Designing a minibinder against a glutaredoxin domain-containing protein

The target was a glutaredoxin domain-containing protein from Bacillariophyta.

Target sequence: MSEAKKLIVLVSNGCHDRTQSSNQEKAQSWFLSRKVPMIIVDGMDANQREKRNELFEISGIRGNYPQFFFEDKEGSISFFGSFEKIEQLNETSGLPAEVLAQHPEIETWEKVFGSVVESFE

Starting binder sequence: QNDEDLTELIYDFNDVEKGIYVEVSLFVDENGNVVRFEYKIIGSDYIAEFEPGDLDEYNDDGGLSESTYRKLRRMAKREYRRLKRLQ

Predicted structure:
Amino acid sequence: MSEAKKLIVLVSNGCHDRTQSSNQEKAQSWFLSRKVPMIIVDGMDANQREKRNELFEISGIRGNYPQFFFEDKEGSISFFGSFEKIEQLNETSGLPAEVLAQHPEIETWEKVFGSVVESFE
Amino acid sequence: QNDEDLTELIYDFNDVEKGIYVEVSLFVDENGNVVRFEYKIIGSDYIAEFEPGDLDEYNDDGGLSESTYRKLRRMAKREYRRLKRLQ
């Protein structure tokens, strides 16, 4: 739960789909405003093609952006979710503390992203 | 010289009507000109190469849906204009 991890954000700066382009900009804005460090993987960058493909294999989702992953200290990468998951967490971050205390099953932004670091010690 | 000096920009997406995954590559020279682009249907050996103007009319022989073809054309023209502005 409290173990340090890195956040990997798979985007495409060449994305022509208006919804996907908007979603990846929104998510990055939410991470920036909350000072959550991101490792950006850009599907438009040919030098990152192999990394993009690795992430697609992990998620089982190709050609859809954005996608979000966590990397642990051992370098193991797990798929967290697509934009809908980030949007859900952004919405629940506005719930009153009393409501969150009564419902510990609610996954919150702080519980998910509070342990994200820029680099491992 | 051309291939060694070219930058490849990748645009990938799903052609929902055809049920295929498509990768489009734009090849940009050191002066910022788009000199070639191609698309590849992932999971097949098919690769098509185009000059920037070749996408002006729909061609259903390429295995792509019309909506995907129009998307390709818009992407190529947008990037061509963007790269020209950097001149």
């Amino acid at each position: 739960m409290s173990e340090a991890k890195k956040l990997i954000v798979l985007v495409s700066n060449g994305c022509h789909d208006r919804t996907q382009s908007s979603n990846q900009e929104k998510a990055q804005s939410w991470f920036l405003s909350r000072k959550v460090p991101m490792i950006i993987v850009d599907g438009m960058d040919a030098n990152q093609r192999e990394k993009r493909n690795e992430l697609f294999e992990i998620s089982g989702i190709r050609g859809n952006y954005p996608q979000f992953f966590f990397e642990d200290k051992e370098g193991s990468i797990s798929f967290f979710g697509s934009f809908e998951k980030i949007e859900q967490l952004n919405e629940t971050s506005g719930l009153p503390a009393e409501v969150l205390a009564q419902h510990p099953e609610i996954e919150t932004w702080e519980k998910v992203f509070g342990s994200v670091v820029e680099s491992f010690e | 010289q051309n291939d060694e000096d070219l930058t490849e920009l990748i645009y990938d997406f799903n052609d929902v009507e055809k049920g295929i995954y498509v990768e489009v590559s734009l090849f940009v020279d050191e002066n910022g000109n788009v000199v070639r682009f191609e698309y590849k249907i992932i999971g097949s050996d098919y690769i098509a190469e185009f000059e920037p103007g070749d996408l002006d009319e729909y061609n259903d022989d390429g295995g792509l849906s019309e909506s995907t073809y129009r998307k390709l054309r818009r992407m190529a023209k947008r990037e061509y204009r963007r790269l020209k502005r950097l001149q």

Every structure and binding outcome described here was inferred by computation, and none was measured.

1. The first candidate carried E8Q and was predicted to bind more weakly than the baseline, meaning the best design so far, which at this point was the starting binder. E8, on the binder's first strand, had rested against the target's A46 and formed a salt bridge with its R49. Glutamine kept the contact with A46 but lost the salt bridge. Because glutamine is nearly the same size and shape as glutamate, the missing negative charge was the likeliest cause. The mutation was not kept.

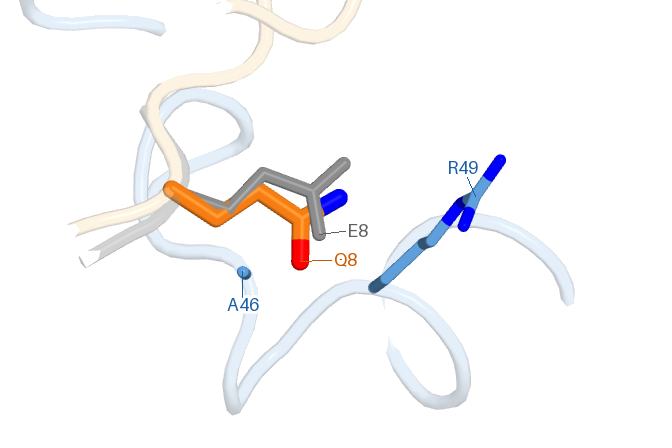
The binder's E8Q mutation beside target residues A46 and R49, with the old side chain in gray, the new one in orange and the target's residues in blue. Here and below, any dashes link polar atoms that lie close in one sampled model; the text goes by what most predictions agree on, which may be fewer bonds.

2. With S25T, the predicted interface was about as good as that of the baseline. Position 25 lay on the binder's second strand, where serine only grazed the target's R49, and threonine, larger by a methyl group, did the same. Elsewhere in this model, the binder's E8 lost its contacts with target A46 and R49. The contacts did not explain why that loss carried no apparent cost, a reason for caution in reading any single salt bridge. The baseline stayed as it was.

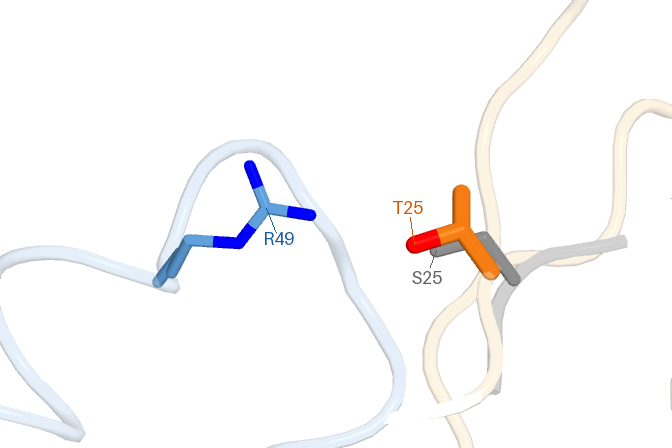
The binder's S25T mutation, shown with target residue R49.

3. The next candidate, E23A, was expected to be a far looser binder than the baseline. From the second strand, the binder's E23 had formed salt bridges with R49 and R52, which lie about a turn apart on a target helix and present positive charge to the binder. Alanine has neither the charge nor the length to engage them, and the candidate could not be placed on the target with confidence. This suggested that the glutamate helped to anchor the whole complex, and E23 was retained.

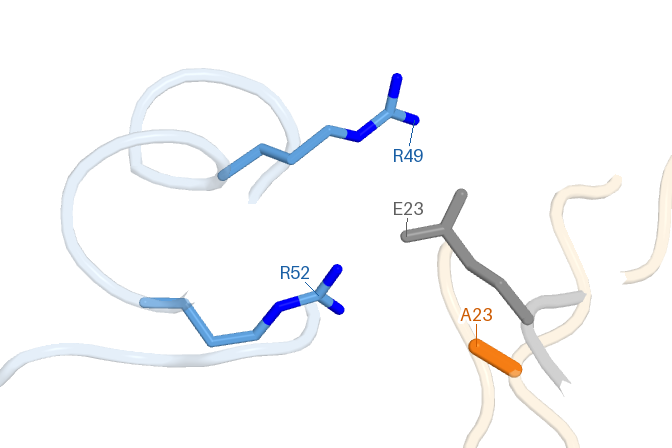
Binder position 23 in the E23A candidate, with target residues R49 and R52.

4. The double mutant E8Q+Y21F was classed as reducing predicted affinity. As before, the binder's Q8 touched target A46 without a salt bridge to R49. On the second strand, Y21 had lain against R62 and G63 in a target loop, whereas phenylalanine, which lacks the hydroxyl group, touched only R62. The hydrogen bond from the binder's N14 to the backbone of R62 also disappeared. Since E8Q alone had produced a setback of similar degree, the result could not be charged to Y21F. Neither mutation was carried forward.

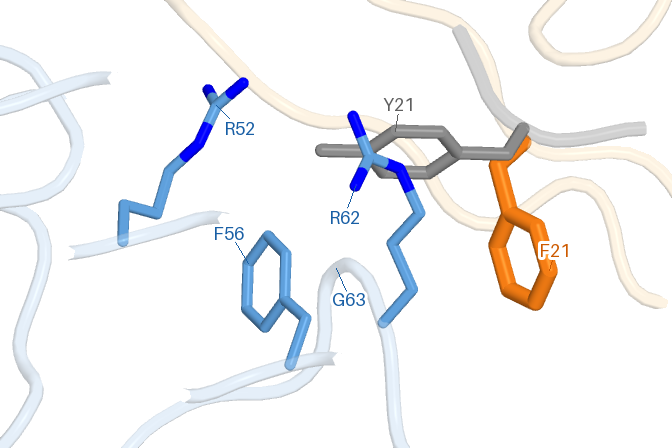
The binder's Y21F mutation among target residues R52, F56, R62 and G63.

5. Against the baseline, E8F was predicted to be much weaker. The glutamate's contact with target A46 and its salt bridge with R49 gave way to a model with no dependable binding arrangement. Phenylalanine removed the charge, as glutamine had, but also put a rigid, bulky ring in place of a flexible polar side chain. A poor fit added to the lost charge could account for the greater penalty, although so uncertain a model could not confirm it. The candidate was set aside.

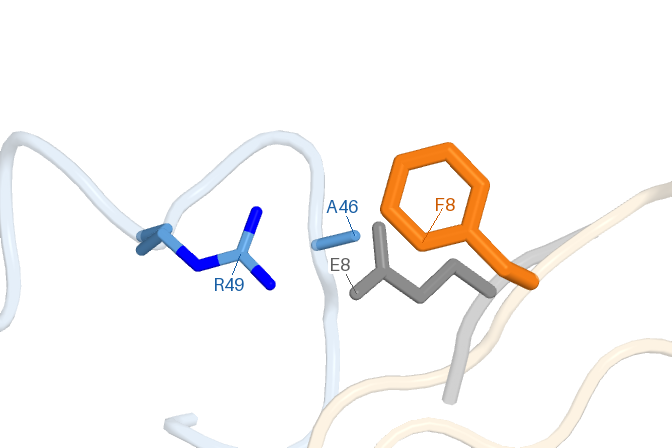
The binder's E8F mutation near target residues A46 and R49, with the variant laid onto the earlier design's pose.

6. The modelled interface of the E23L candidate was far poorer than that of the baseline. Leucine restored much of the bulk that alanine had lacked at this binder position, but it could not reproduce the glutamate's salt bridges with target R49 and R52, and again no reliable complex emerged. Filling the space was apparently not enough, and a hydrocarbon side chain seemed a poor partner for the charged ends of arginines. The baseline was unchanged.

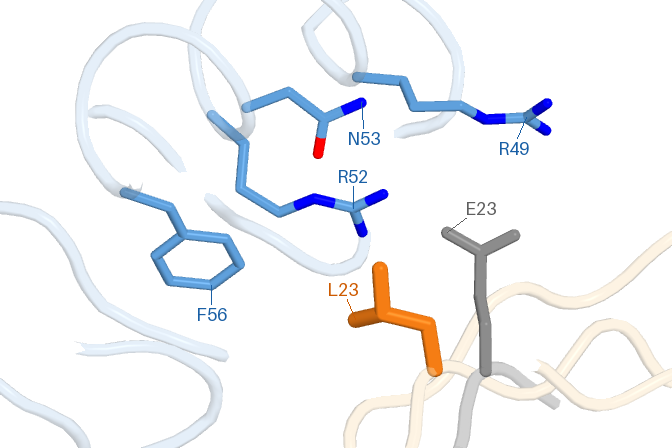
The binder's E23L mutation, with target residues R49, R52, N53 and F56.

7. When Y21R was evaluated, the resulting binder was predicted to hold the target far more loosely than the baseline did. The tyrosine's packing against target R62 and G63 was replaced by a hydrogen bond from the arginine to the backbone of G63, and the binder shifted on the target. Its I42 came to rest on R62, but the D12 salt bridge to target R52, the E23 salt bridge to R49 and the N14 hydrogen bond to the R62 backbone were all lost. The tyrosine's particular shape may have helped to seat the binder, and a positive charge was probably unwelcome on this arginine-rich surface. Y21 was retained.

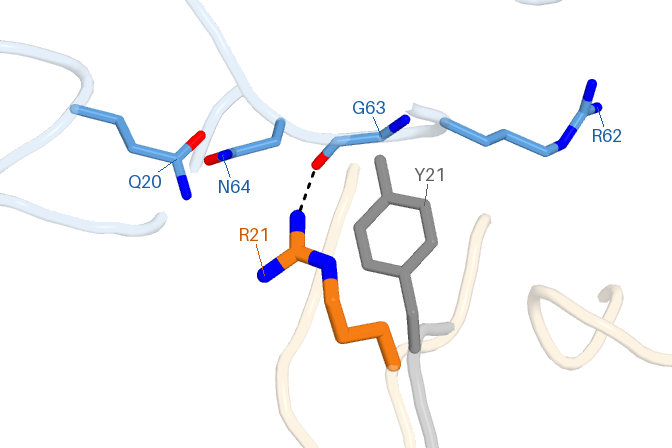
The binder's Y21R mutation with target residues Q20, R62, G63 and N64, the old binder being laid onto the new pose.

8. The mutation E23Y fell in the class that sharply reduced computed affinity. In principle, tyrosine can stack against an arginine or accept a hydrogen bond from it. Here, however, the binder had no well-defined position on the target once the E23 salt bridges to target R49 and R52 were gone. Small, aliphatic and aromatic replacements had now fared alike, which pointed to the carboxylate as the feature that mattered. The mutation was discarded.

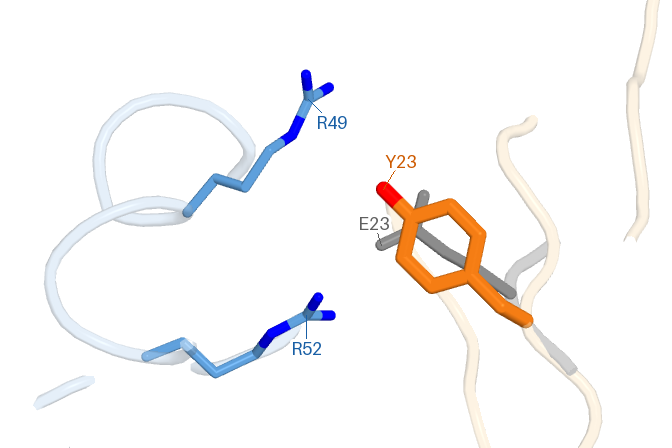
The binder's E23Y mutation next to target residues R49 and R52.

9. Compared with the baseline, E8D gave much weaker predicted binding. Aspartate preserved the negative charge of the binder's E8, yet no trustworthy complex was obtained, so neither the contact with target A46 nor the salt bridge with R49 could be established. Aspartate is shorter by a methylene group and is generally less suited to a β-strand, and either property may have contributed. Since neutral glutamine had done less harm, position 8 appeared to depend on side-chain length and shape as well as charge. Glutamate stayed.

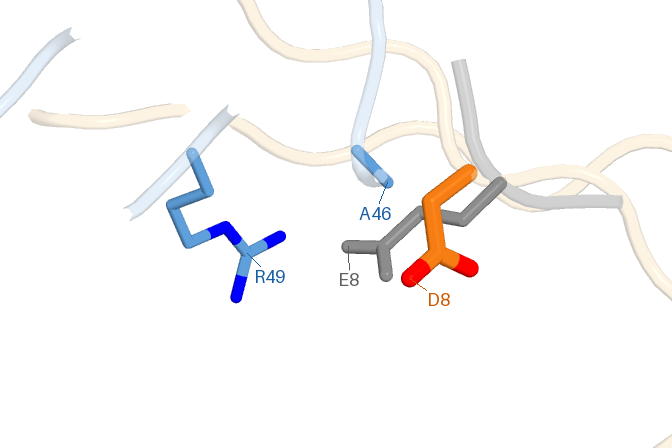
The binder's E8D mutation, shown with target residues A46 and R49.

10. With L9F+M75I, the predicted interface was better than that of the baseline. On the binder's first strand, phenylalanine packed against target M44, as leucine had. On the binder's helix, isoleucine took over the methionine's contact with target H16. The partners were thus the same, and any benefit presumably lay in the quality of the packing: an aromatic ring offers a broad face to a methionine, and isoleucine is less flexible than the residue it replaced. The mutations were not tested separately, so neither could be given the credit. Both entered the new baseline.

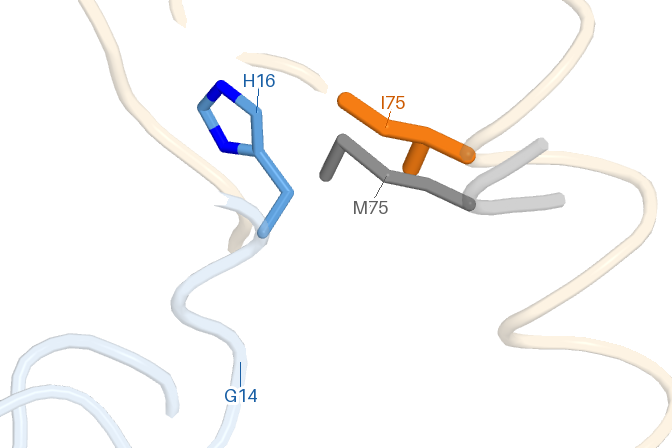
The binder's M75I mutation, with target residues G14 and H16.

11. The candidate bearing I10L was expected to be a tighter binder than the baseline. I10, on the binder's first strand, had made a backbone-to-backbone hydrogen bond with target M44 while its side chain lay against M44, A46 and R49. Leucine preserved all of these interactions. The two residues are hydrophobic isomers that differ in where the side chain branches, so the gain may have reflected a better fit for the branch farther from the backbone, though the contacts alone did not show this. I10L was added to the baseline.

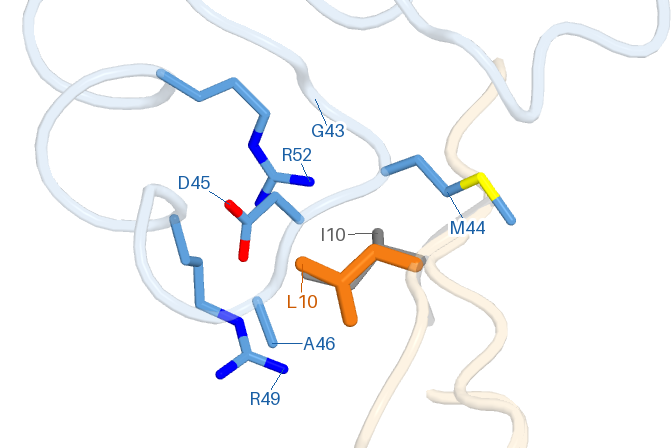
The binder's I10L mutation among target residues G43, M44, D45, A46, R49 and R52.

12. The mutant L10Q was classed as strongly reducing predicted affinity. The binder's L10 had combined a backbone hydrogen bond to target M44 with packing against M44, A46 and R49, but with glutamine the model settled on no credible complex. Glutamine has the same backbone groups, so the side chain was the probable cause. A polar amide would be costly to bury in a site that had accommodated both isoleucine and leucine. L10 was kept.

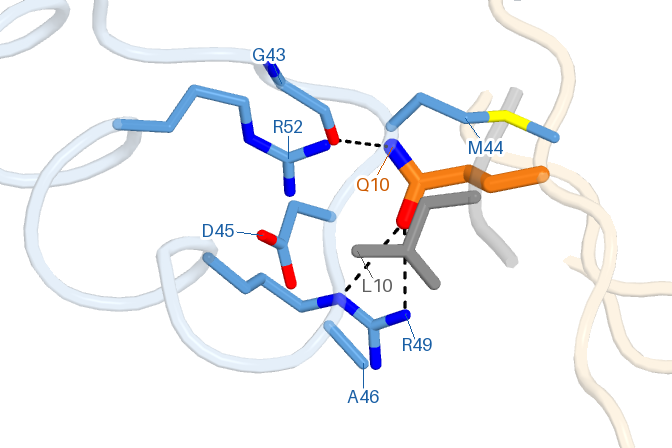
The binder's L10Q mutation, with target residues G43, M44, D45, A46, R49 and R52.

13. Relative to the baseline, L10I+N14P was computed to bind far more weakly. Isoleucine at binder position 10 kept the backbone hydrogen bond to target M44 and the packing on M44, A46 and R49. Farther along the first strand, N14 had made a hydrogen bond to the backbone of target R62, whereas proline only brushed G63. Proline cannot donate a hydrogen bond and tends to distort strands, so it was a plausible contributor. However, L10I also undid an earlier gain, and N14P was never tested alone, leaving their shares uncertain. Both were rejected.

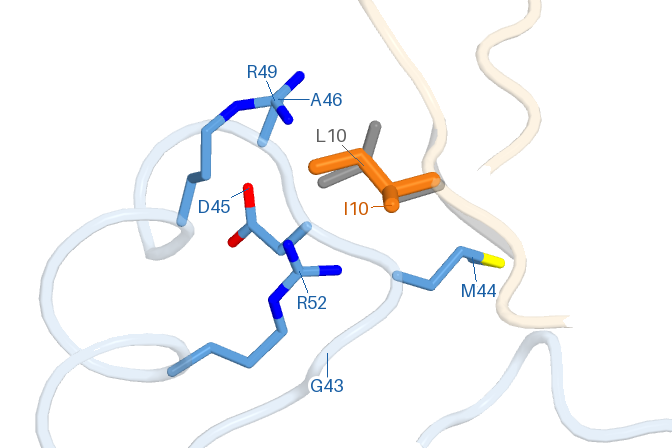
The binder's L10I mutation amid target residues G43, M44, D45, A46, R49 and R52.

14. For D15N, the interface was predicted to be much worse than that of the baseline. Neither aspartate nor asparagine at this first-strand position made a consistent contact with the target. The differences appeared elsewhere, as the binder's I42 gained a contact with target R62 and its I75 lost the one with H16. Removing a negative charge might have weakened the general attraction to the target's arginines or altered the binder's local structure, but the contacts offered no clear account of so large an effect. D15 was retained.

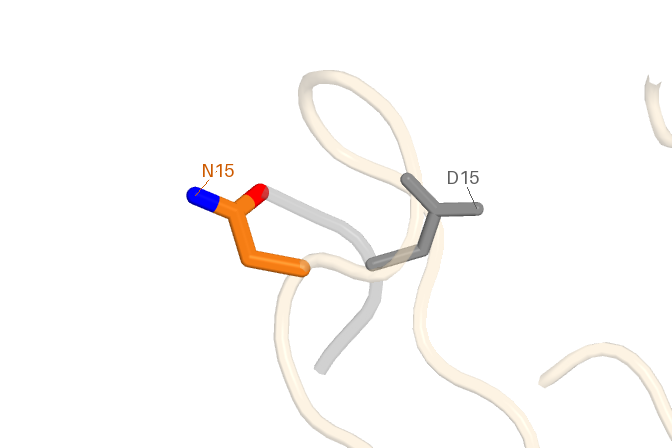
The binder's D15N mutation, with no target residue close enough to be drawn.

15. Evaluation of Y21W yielded a binder expected to be far looser than the baseline. Tryptophan lay against target R62 and G63 just as tyrosine had, but the surrounding interactions changed. The binder's D12 and E23 gained salt bridges to R62, and I42 packed against it, while D12 lost its packing on target Y65 and N14 lost its hydrogen bond to the R62 backbone. The larger ring may have disturbed the fit to this loop, and the new salt bridges evidently did not compensate. Notably, the N14 hydrogen bond had vanished in every candidate that replaced Y21. The baseline kept its tyrosine.

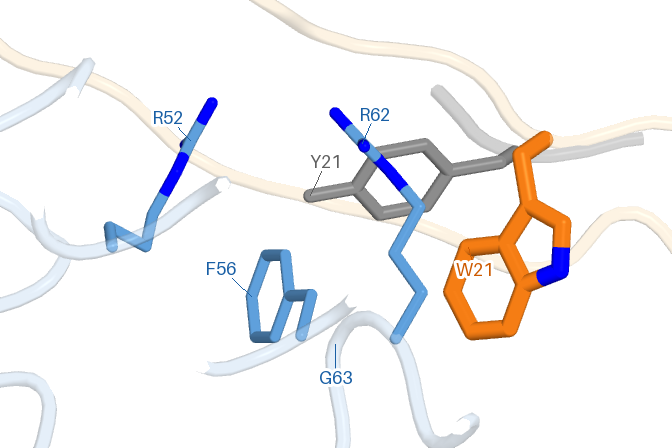
The binder's Y21W mutation, with target residues R52, F56, R62 and G63.

16. The mutation T68S was classed as enhancing predicted affinity. Position 68 lay on the binder's helix, and neither threonine nor serine made lasting contact with the target, so the interface contacts did not explain the improvement. Serine keeps the hydroxyl group but lacks the β-branch that makes threonine somewhat awkward in helices, and an indirect effect on the binder's own structure was one possibility. T68S was carried into the baseline.

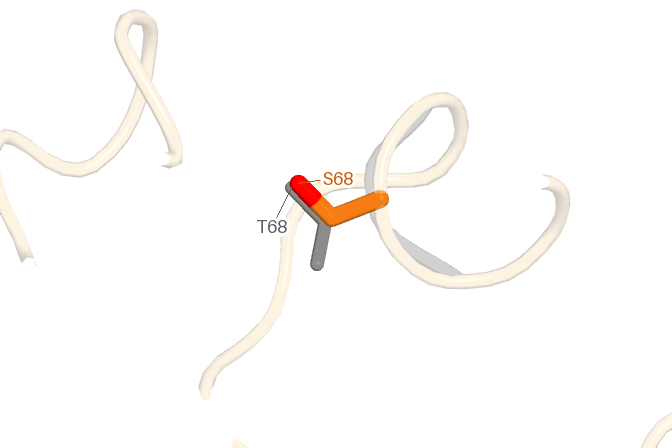
The binder's T68S mutation, which has no target residue near enough to be drawn.

17. Set against the baseline, E23K was predicted to be much weaker. Where the binder's glutamate had formed salt bridges with target R49 and R52, lysine presented a positive charge that would be expected to repel them, and no convincing complex was found. The neutral replacements had also ranked far below their baseline, so loss of the carboxylate could explain the result even without repulsion. The mutation was not adopted.

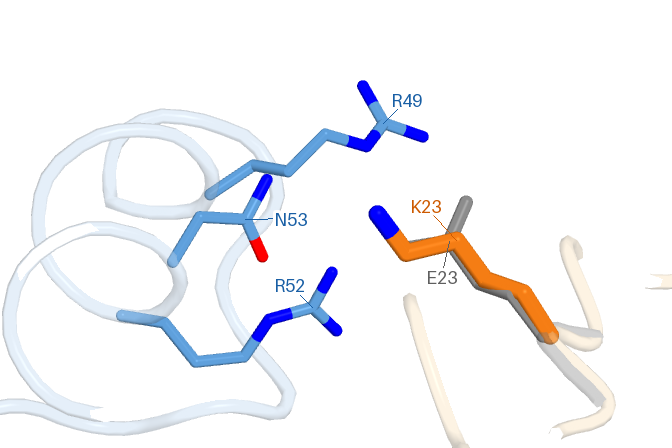
The binder's E23K mutation near target residues R49, R52 and N53, with the variant laid onto the earlier design's pose.

The best design overall was candidate 16, which carried L9F+I10L+T68S+M75I relative to the starting binder. It was predicted to bind far better than the start, and its interface was modelled with confidence.

Final binder sequence: QNDEDLTEFLYDFNDVEKGIYVEVSLFVDENGNVVRFEYKIIGSDYIAEFEPGDLDEYNDDGGLSESSYRKLRRIAKREYRRLKRLQ

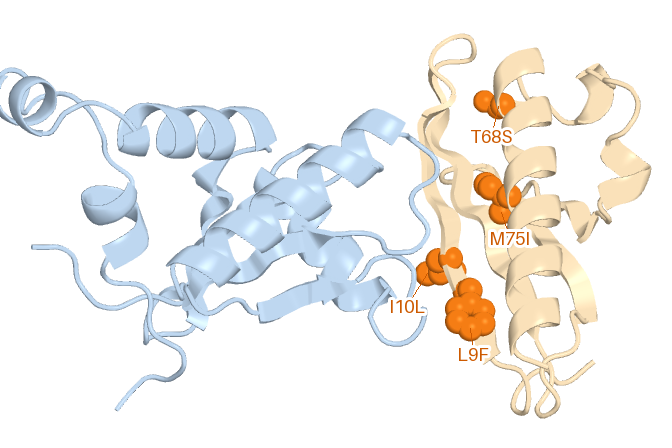
The whole final complex, with the target in pale blue, the binder in pale orange and the side chains that differ from the start as orange spheres.

Taken together, the predictions favored a binder that met the target's R49 and R52 with well-placed acidic side chains. Glutamate at binder position 23 bridged these arginines and tolerated none of the replacements tried. Glutamate was also preferred at position 8, facing R49, while D12, which was never varied, paired with R52 and hydrogen-bonded to target Y65.

Around target M44, the models favored a backbone hydrogen bond supported by hydrophobic packing. Leucine was the best residue tried at binder position 10, flanked by F9 and by Y11, which touched target G14 and M44. F9 was favored jointly with I75, which lay against target H16. At the target's R62 and G63, the preferred arrangement was tyrosine at binder position 21, with N14 bonded to the R62 backbone. Away from direct contact, D15 and S68 were favored for reasons that remained unclear. In the final model the binder's R78 also hydrogen-bonded to the backbone of target G14 and packed on H16, and its K40 sat near the like charge of target R49, but neither position was tested.

The predictions argued against removing or reversing the charge at binder position 23, shortening or neutralizing the glutamate at 8, placing polar glutamine at 10, neutralizing D15 and putting arginine or tryptophan at 21. Proline at 14 was also suspect, though it was seen only in combination. What they favored was keeping the charged and hydrogen-bonding network intact while refining the hydrophobic side chains beside it.